# Nanobody substitutions against a bacterial plasmid stabilization system protein

Target, a bacterial plasmid stabilization system protein: MNLPLIVNPEAEADLADAWAWYDGRRAGLGDVFLERVEEVFARIQQSPGLYAMVFQDLRLERVRRFPYVVVYPVDADQITILAVYHTSRDPRGWQHRA

Starting nanobody (VHH): EVKLVESGGGLVQPGGSLRLSCAASGGFSILAVMGWYRQTPGKQRDLVADIRYSGKANYGDSVKGRFTISRDNTKNTVYLQMNSLKPEDTAVYYCARRDPPNRGNNGEEYIYWGQGTQVTVSS

Predicted structure:
Amino acid sequence: MNLPLIVNPEAEADLADAWAWYDGRRAGLGDVFLERVEEVFARIQQSPGLYAMVFQDLRLERVRRFPYVVVYPVDADQITILAVYHTSRDPRGWQHRA
Amino acid sequence: EVKLVESGGGLVQPGGSLRLSCAASGGFSILAVMGWYRQTPGKQRDLVADIRYSGKANYGDSVKGRFTISRDNTKNTVYLQMNSLKPEDTAVYYCARRDPPNRGNNGEEYIYWGQGTQVTVSS
């Protein structure tokens, strides 16, 4: 049984913004981005403690082939996706969501 | 709150066509799967077709090649084009939004349902 994975409203907005940006650059590229994100969510759900904590109790996992990270804490009863965040942006933007 | 409003049902002769629409409002999840299910009296709701935000679609075996699901993300609306209708397609058709498993509902898959629209295929 895998822990439930909960995507916060701010992370949903992150995904929609990224999708719109990539699909605006090339039709279909936003879909490729979402596919890579779903792969990350599945991997996180299968192995929640795989990567070390990097800020407080938050972990990061990179989205393959895109300059984005998925930011998530792992609690005893759930995984929470706080952000899906471009690696060049100021990390304080997602740290404030913690 | 998520609301789903179906339209486009009706009476049609065998071989005819109908286009169903489902307008969604309230709440947004880019990973939710939108779709159409149908139910005949005394049976469970069966998947007709579903579609991801990306446009990737999945179909029930009995409708492949005859039905096409599509979505307009700017209108948050999902469509079902039903061609070559047969009497066995007669059912109440429900729009549904299925959120990913273990998300936003205490670890269980959550499905939002519309009120349904009747499709009747008859001479």

Residues are numbered sequentially along each chain, without an antibody numbering scheme. The site combines the target's N-terminal loop and strand (Met1 to Val7) with helical surfaces spanning Glu12 to Trp19 and Asp31 to Gln45. The binder meets it with all three complementarity-determining regions (CDRs). All structures and binding effects described here are computed, not measured.

## Trial 1: p.Arg103Tyr

Binder Arg103, in CDR3, rests against target Leu5. On this prediction, p.Arg103Tyr would leave binding about the same. Tyrosine contacts target Val7 and Phe41 and hydrogen-bonds to Glu12, while binder Asn106 gains contact with target Met1. These gains may only offset the lost Leu5 contact, and the starting design is retained.

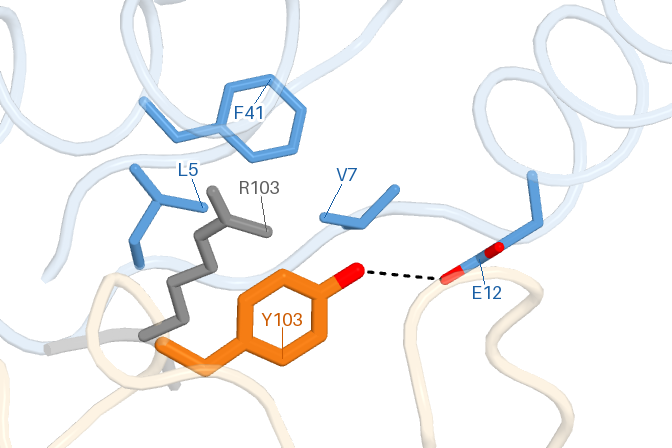
Overlay of p.Arg103Tyr, with the old side chain gray, the new one orange, and target Leu5, Val7, Glu12 and Phe41 blue. Only one of the repeated predictions is pictured each time, with dashes for its possible hydrogen bonds; a bond that most other predictions lack is treated as absent in the text.

## Trial 2: p.Arg103Val

The same arginine, beside target Leu5, becomes a small, branched valine. Introduced into the binder, p.Arg103Val gives a predicted affinity that is roughly conserved. Valine only grazes target Leu5, Val7 and Phe41, suggesting that arginine contributes little here. The substitution is not kept.

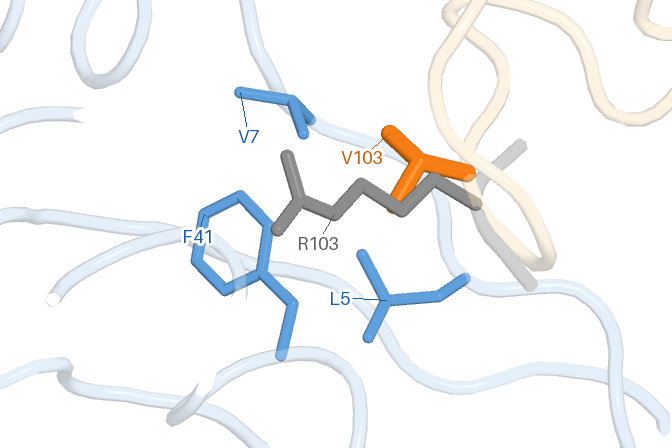
Overlay of p.Arg103Val with target Leu5, Val7 and Phe41.

## Trial 3: p.Ser29Thr

Binder Ser29, in CDR1, hydrogen-bonds to target Glu12. After p.Ser29Thr, the modelled affinity is lower, so serine stays. The variant cannot be placed reliably on the target. Threonine retains a hydroxyl, but its added methyl may hinder the fit.

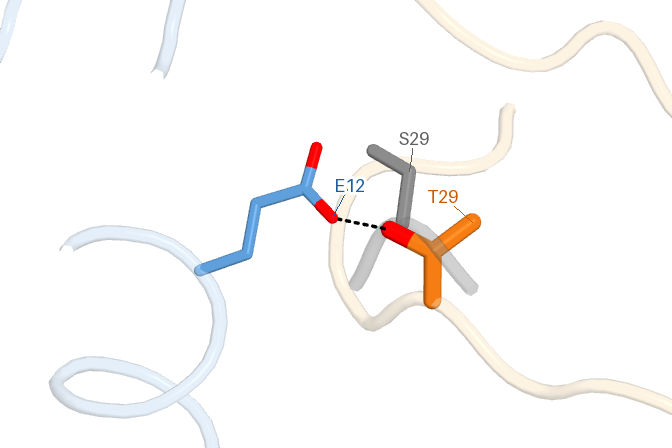
The p.Ser29Thr site with target Glu12.

## Trial 4: p.Asn102Phe

Binder Asn102, in CDR3, shares a backbone-to-backbone hydrogen bond with target Leu5. On this prediction, p.Asn102Phe would make binding stronger. Phenylalanine lies against target Leu5 and Phe41 and makes a backbone hydrogen bond to Gln45. Its ring probably covers this hydrophobic patch better than a polar amide can. This variant becomes the best design so far.

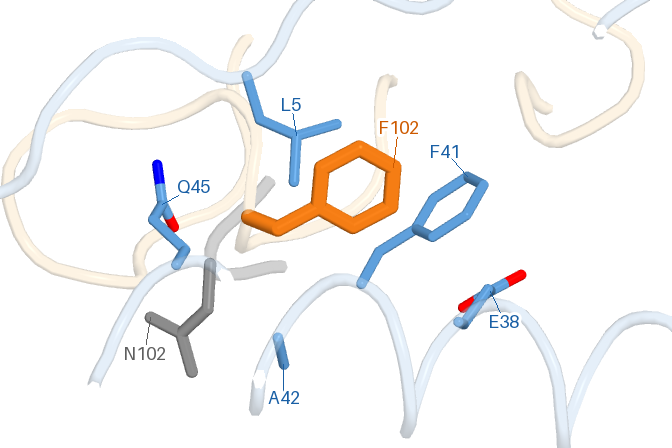
Overlay of p.Asn102Phe with target Leu5, Glu38, Phe41, Ala42 and Gln45.

## Trial 5: p.Ser29His

Histidine replaces binder Ser29, the hydrogen-bond partner of target Glu12. The computed affinity is compromised relative to the best design so far, and the substitution is dropped. No dependable binding geometry emerges; the imidazole ring may be too bulky to stand in for a hydroxyl.

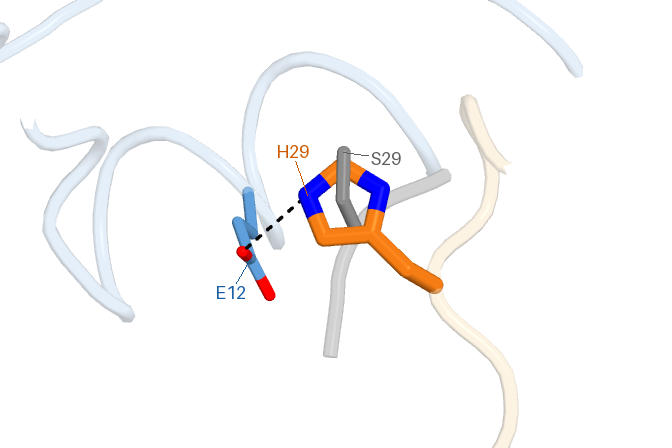
The p.Ser29His site with target Glu12.

## Trial 6: p.Leu31Ile

Binder Leu31, in CDR1, sits against target Leu34, Glu38 and Phe41. After p.Leu31Ile, the predicted affinity is lower, and leucine is retained. The new contacts are uncertain. Because both side chains are hydrophobic and equal in size, branching closer to the backbone is a plausible cause.

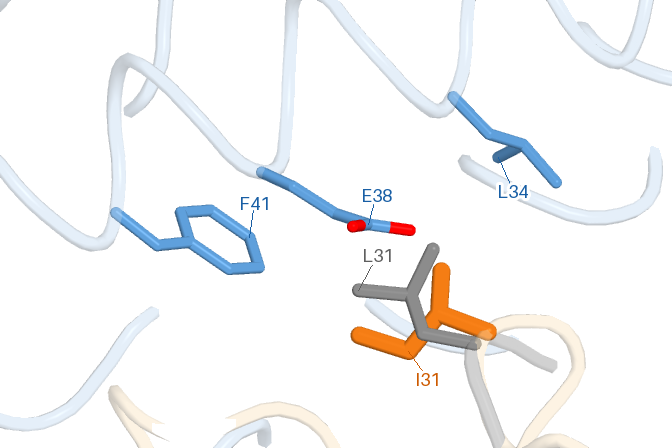
The p.Leu31Ile site with target Leu34, Glu38 and Phe41.

## Trial 7: p.Ser29Thr

Binder Ser29, still hydrogen-bonded to target Glu12, becomes threonine, now with binder Phe102 present. On this prediction, binding would be weaker, so serine remains. Placement is again unreliable, suggesting that the improved CDR3 does not compensate for this disturbance in CDR1.

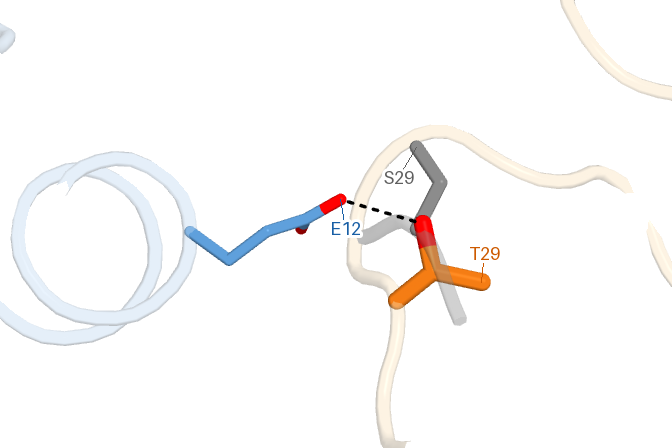
Close-up of p.Ser29Thr with target Glu12.

## Trial 8: p.Ile30Trp

Binder Ile30, in CDR1, nestles among target Leu15, Ala16, Trp19 and Leu34, with a backbone hydrogen bond to Glu12. Introducing p.Ile30Trp severely compromises the modelled affinity, and it is not kept. The complex is poorly defined, but the large indole probably overfills this hydrophobic space.

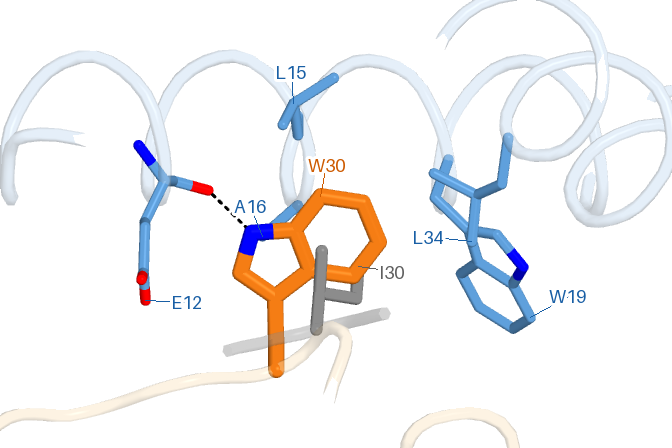
The p.Ile30Trp site with target Glu12, Leu15, Ala16, Trp19 and Leu34.

## Trial 9: p.Tyr53Ile

Binder Tyr53, in CDR2, leans on target Trp19. After p.Tyr53Ile, the expected affinity is lower, so tyrosine stays. The variant's position is uncertain, though a short, branched chain may match the flat indole less well than an aromatic ring does.

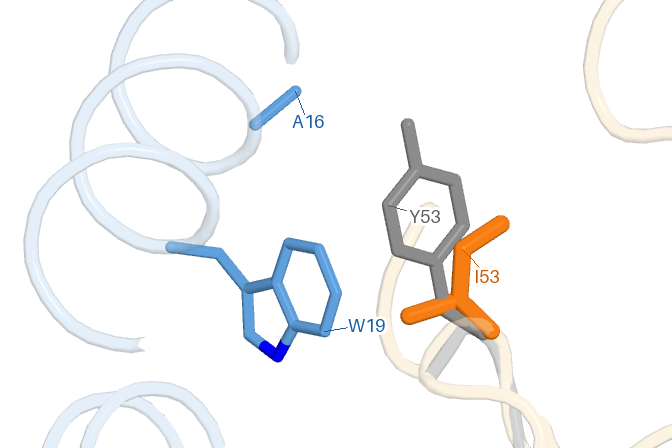
The p.Tyr53Ile variant superimposed on the earlier pose, with target Ala16 and Trp19.

## Trial 10: p.Arg52Gly

Binder Arg52, in CDR2, makes no persistent contact with the target. On this prediction, p.Arg52Gly would make binding weaker, and arginine is kept. No reliable pose emerges, and direct contacts do not explain the loss. Glycine might loosen the loop that presents binder Tyr53.

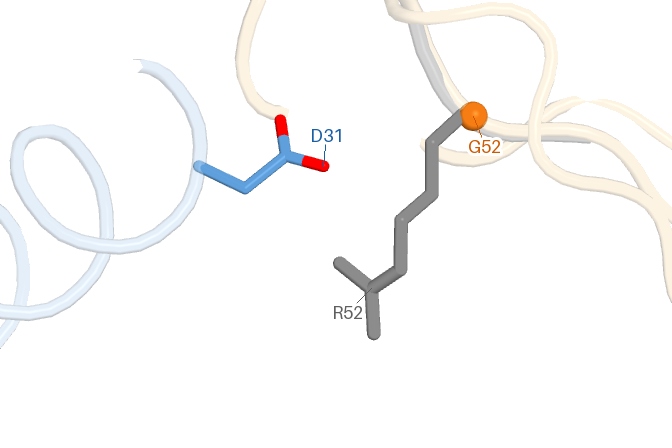
The p.Arg52Gly site with target Asp31.

## Trial 11: p.Gly104Ser

Binder Gly104, in CDR3, only brushes target Gln45. Introduced into the binder, p.Gly104Ser gives a greatly improved predicted affinity. Residue 104 now makes a backbone hydrogen bond to Gln45. Serine is less flexible than glycine and may steady the loop in a shape that supports this bond. It joins Phe102 in the best design so far.

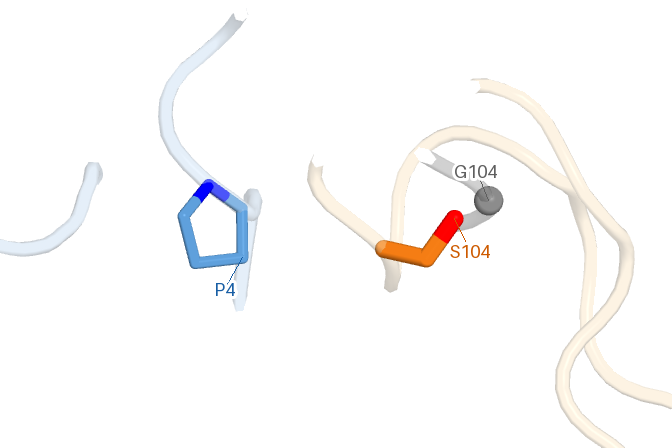
The p.Gly104Ser site with target Pro4.

## Trial 12: p.Arg103Tyr

Now flanked by Phe102 and Ser104, binder Arg103 only skims target Pro4, Leu5 and Ile6. After p.Arg103Tyr, the computed affinity is higher, and tyrosine is carried forward. It lies against target Leu5 and Val7. Binder Phe102 trades its packing with target Leu5 for Glu38, Ala42 and Gln45, while binder Ile30 loses contact with target Trp19.

The same substitution is about neutral in trial 1. The altered loop may let one ring cover the strand and the other the helix, although the roles of the two flanking substitutions in this shift cannot be separated.

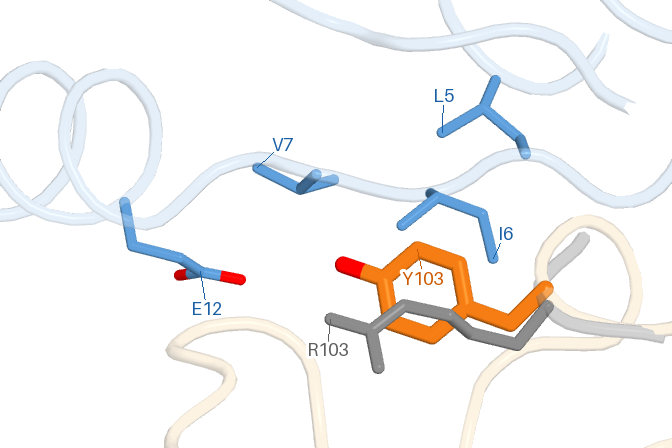
The p.Arg103Tyr site with target Leu5, Ile6, Val7 and Glu12.

## Trial 13: p.Tyr103Ile

Binder Tyr103 covers target Leu5 and Val7. On this prediction, p.Tyr103Ile would make binding much weaker. Isoleucine scarcely reaches Leu5, suggesting that hydrophobicity without the ring's reach is insufficient. Binder Ile30 regains target Trp19 without making up the loss, so tyrosine stays.

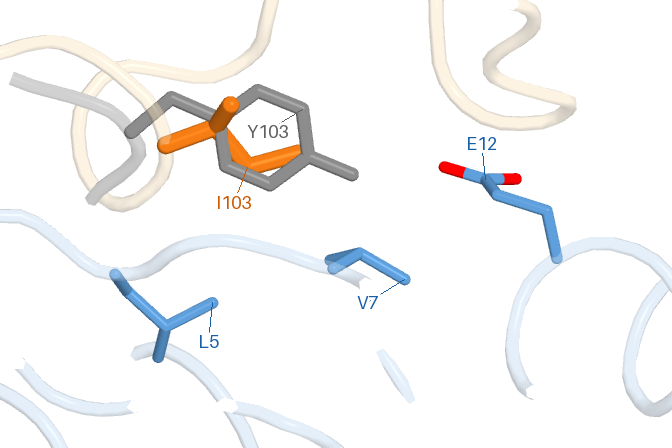
The p.Tyr103Ile site with target Leu5, Val7 and Glu12.

## Trial 14: p.Tyr103Val

Valine replaces binder Tyr103 over target Leu5 and Val7. The modelled affinity is severely compromised, and the substitution is discarded. Valine makes only glancing contact with target Pro4 and Leu5. Binder Ile30 recovers target Trp19, and binder Phe102 regains target Leu5 but loses Ala42. Like isoleucine, valine seems too short to cover the strand.

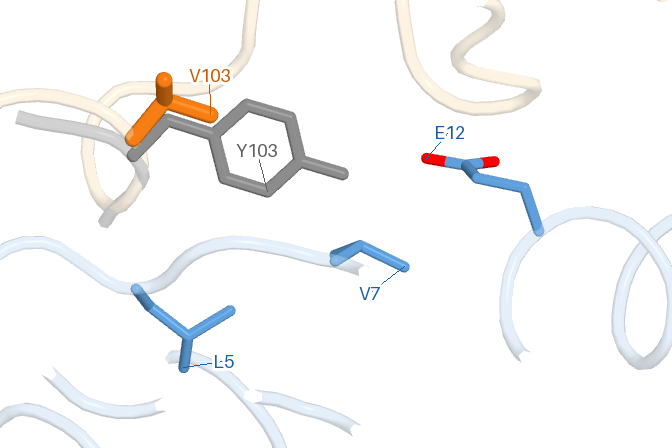
The p.Tyr103Val site with target Leu5, Val7 and Glu12.

## Trial 15: p.Ile30Pro

Binder Ile30 contacts target Leu15, Ala16 and Leu34 and keeps its backbone hydrogen bond to Glu12. After p.Ile30Pro, the predicted affinity is far lower, so isoleucine remains. The bound arrangement is uncertain. Proline lacks a backbone amide hydrogen and restricts the chain, which could break that bond or distort CDR1.

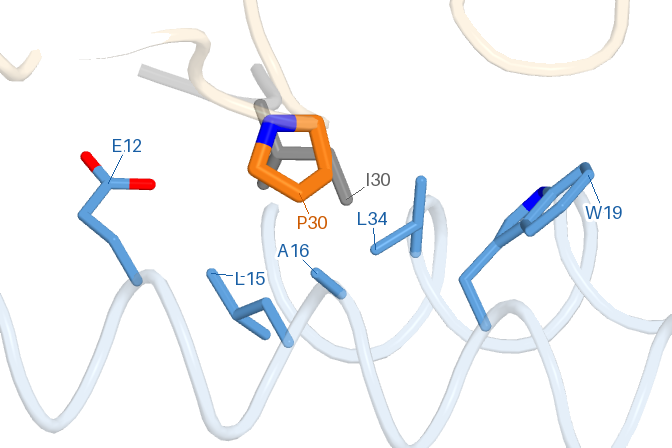
The p.Ile30Pro site with target Glu12, Leu15, Ala16, Trp19 and Leu34.

## Trial 16: p.Ile30Phe

Phenylalanine replaces binder Ile30 beside target Glu12, Leu15, Ala16 and Leu34. On this prediction, binding would be much weaker, and the substitution is dropped. New contacts cannot be assigned with confidence. As with tryptophan, a rigid aromatic ring may not fit the space that isoleucine fills.

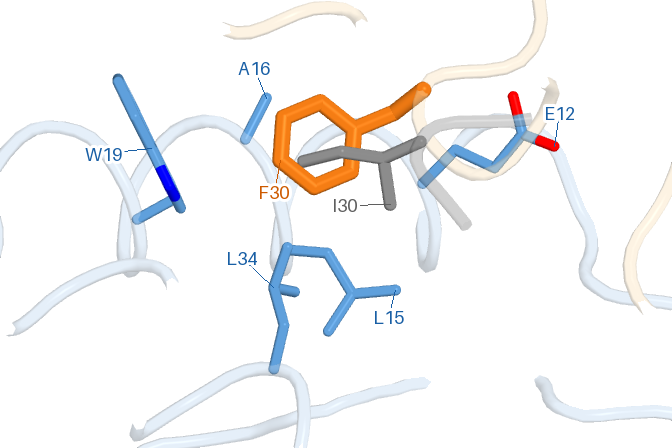
The p.Ile30Phe site with target Glu12, Leu15, Ala16, Trp19 and Leu34.

## Trial 17: p.Tyr53Phe

Binder Tyr53, against target Trp19, loses its hydroxyl. Introduced into the binder, p.Tyr53Phe gives a computed affinity that is roughly conserved. Phenylalanine preserves the Trp19 contact, suggesting, together with the isoleucine result, that the ring matters more than the hydroxyl. The best design so far keeps tyrosine.

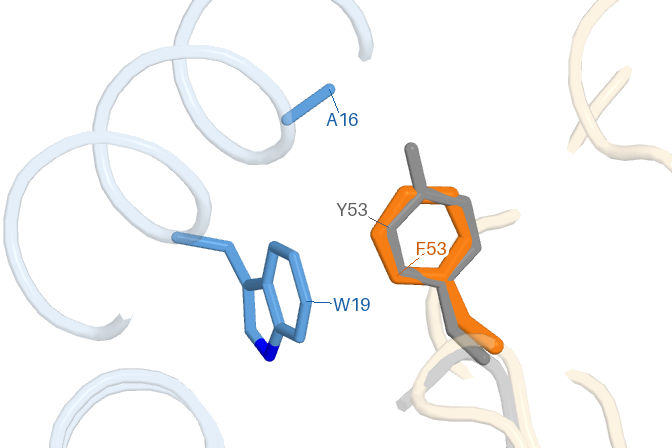
The p.Tyr53Phe site with target Ala16 and Trp19.

## Trial 18: p.Ser29Asn

Binder Ser29 now has only marginal contact with target Glu12. After p.Ser29Asn, the expected affinity is far lower, and serine is retained. Asparagine's contact with Glu12 is similarly faint, so the contacts do not explain this large loss.

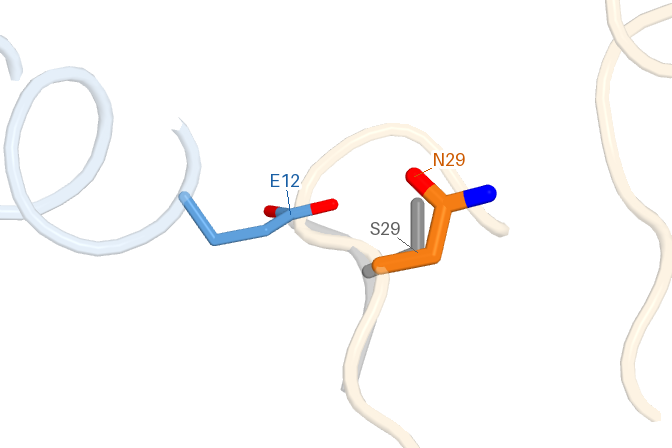
The p.Ser29Asn site with target Glu12.

## Best design overall

The best design comes from trial 12 and carries p.Asn102Phe + p.Arg103Tyr + p.Gly104Ser. It is predicted to bind far better than the starting design, with a confidently modelled interface.

Final sequence: EVKLVESGGGLVQPGGSLRLSCAASGGFSILAVMGWYRQTPGKQRDLVADIRYSGKANYGDSVKGRFTISRDNTKNTVYLQMNSLKPEDTAVYYCARRDPPFYSNNGEEYIYWGQGTQVTVSS

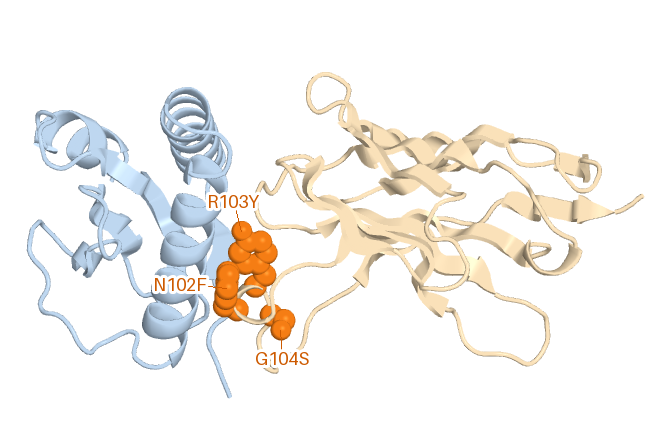
The final complex, with the target pale blue, the binder pale orange and the substituted side chains as orange spheres.

## What this target wants from a binder

In CDR3, the predictions favor two aromatic residues followed by serine. Binder Phe102 covers target Glu38, Phe41, Ala42 and Gln45, while binder Tyr103 covers target Leu5 and Val7. Backbone hydrogen bonds link binder Phe102 to target Leu5 and Gln45, binder Ser104 to target Gln45, and binder Asn105 to target Asn2. Tyrosine's advantage appears in the loop carrying Phe102 and Ser104, where isoleucine and valine are poor replacements for it.

In CDR1, they favor aliphatic side chains of specific shape: binder Ile30 against target Leu15, Ala16 and Leu34, and binder Leu31 against target Leu34, Glu38 and Phe41. In CDR2, either tyrosine or phenylalanine at position 53 suits target Trp19. Binder Phe28 also contacts target Glu12, and binder Ser54 meets target Trp19 and hydrogen-bonds to Asp31, but neither position is varied.

The predictions disfavor aromatic residues or proline at binder position 30, isoleucine at 31 or 53, and glycine at 52 or 104. At position 29, they favor a small serine over threonine, histidine or asparagine, even though its final contact with the target is slight.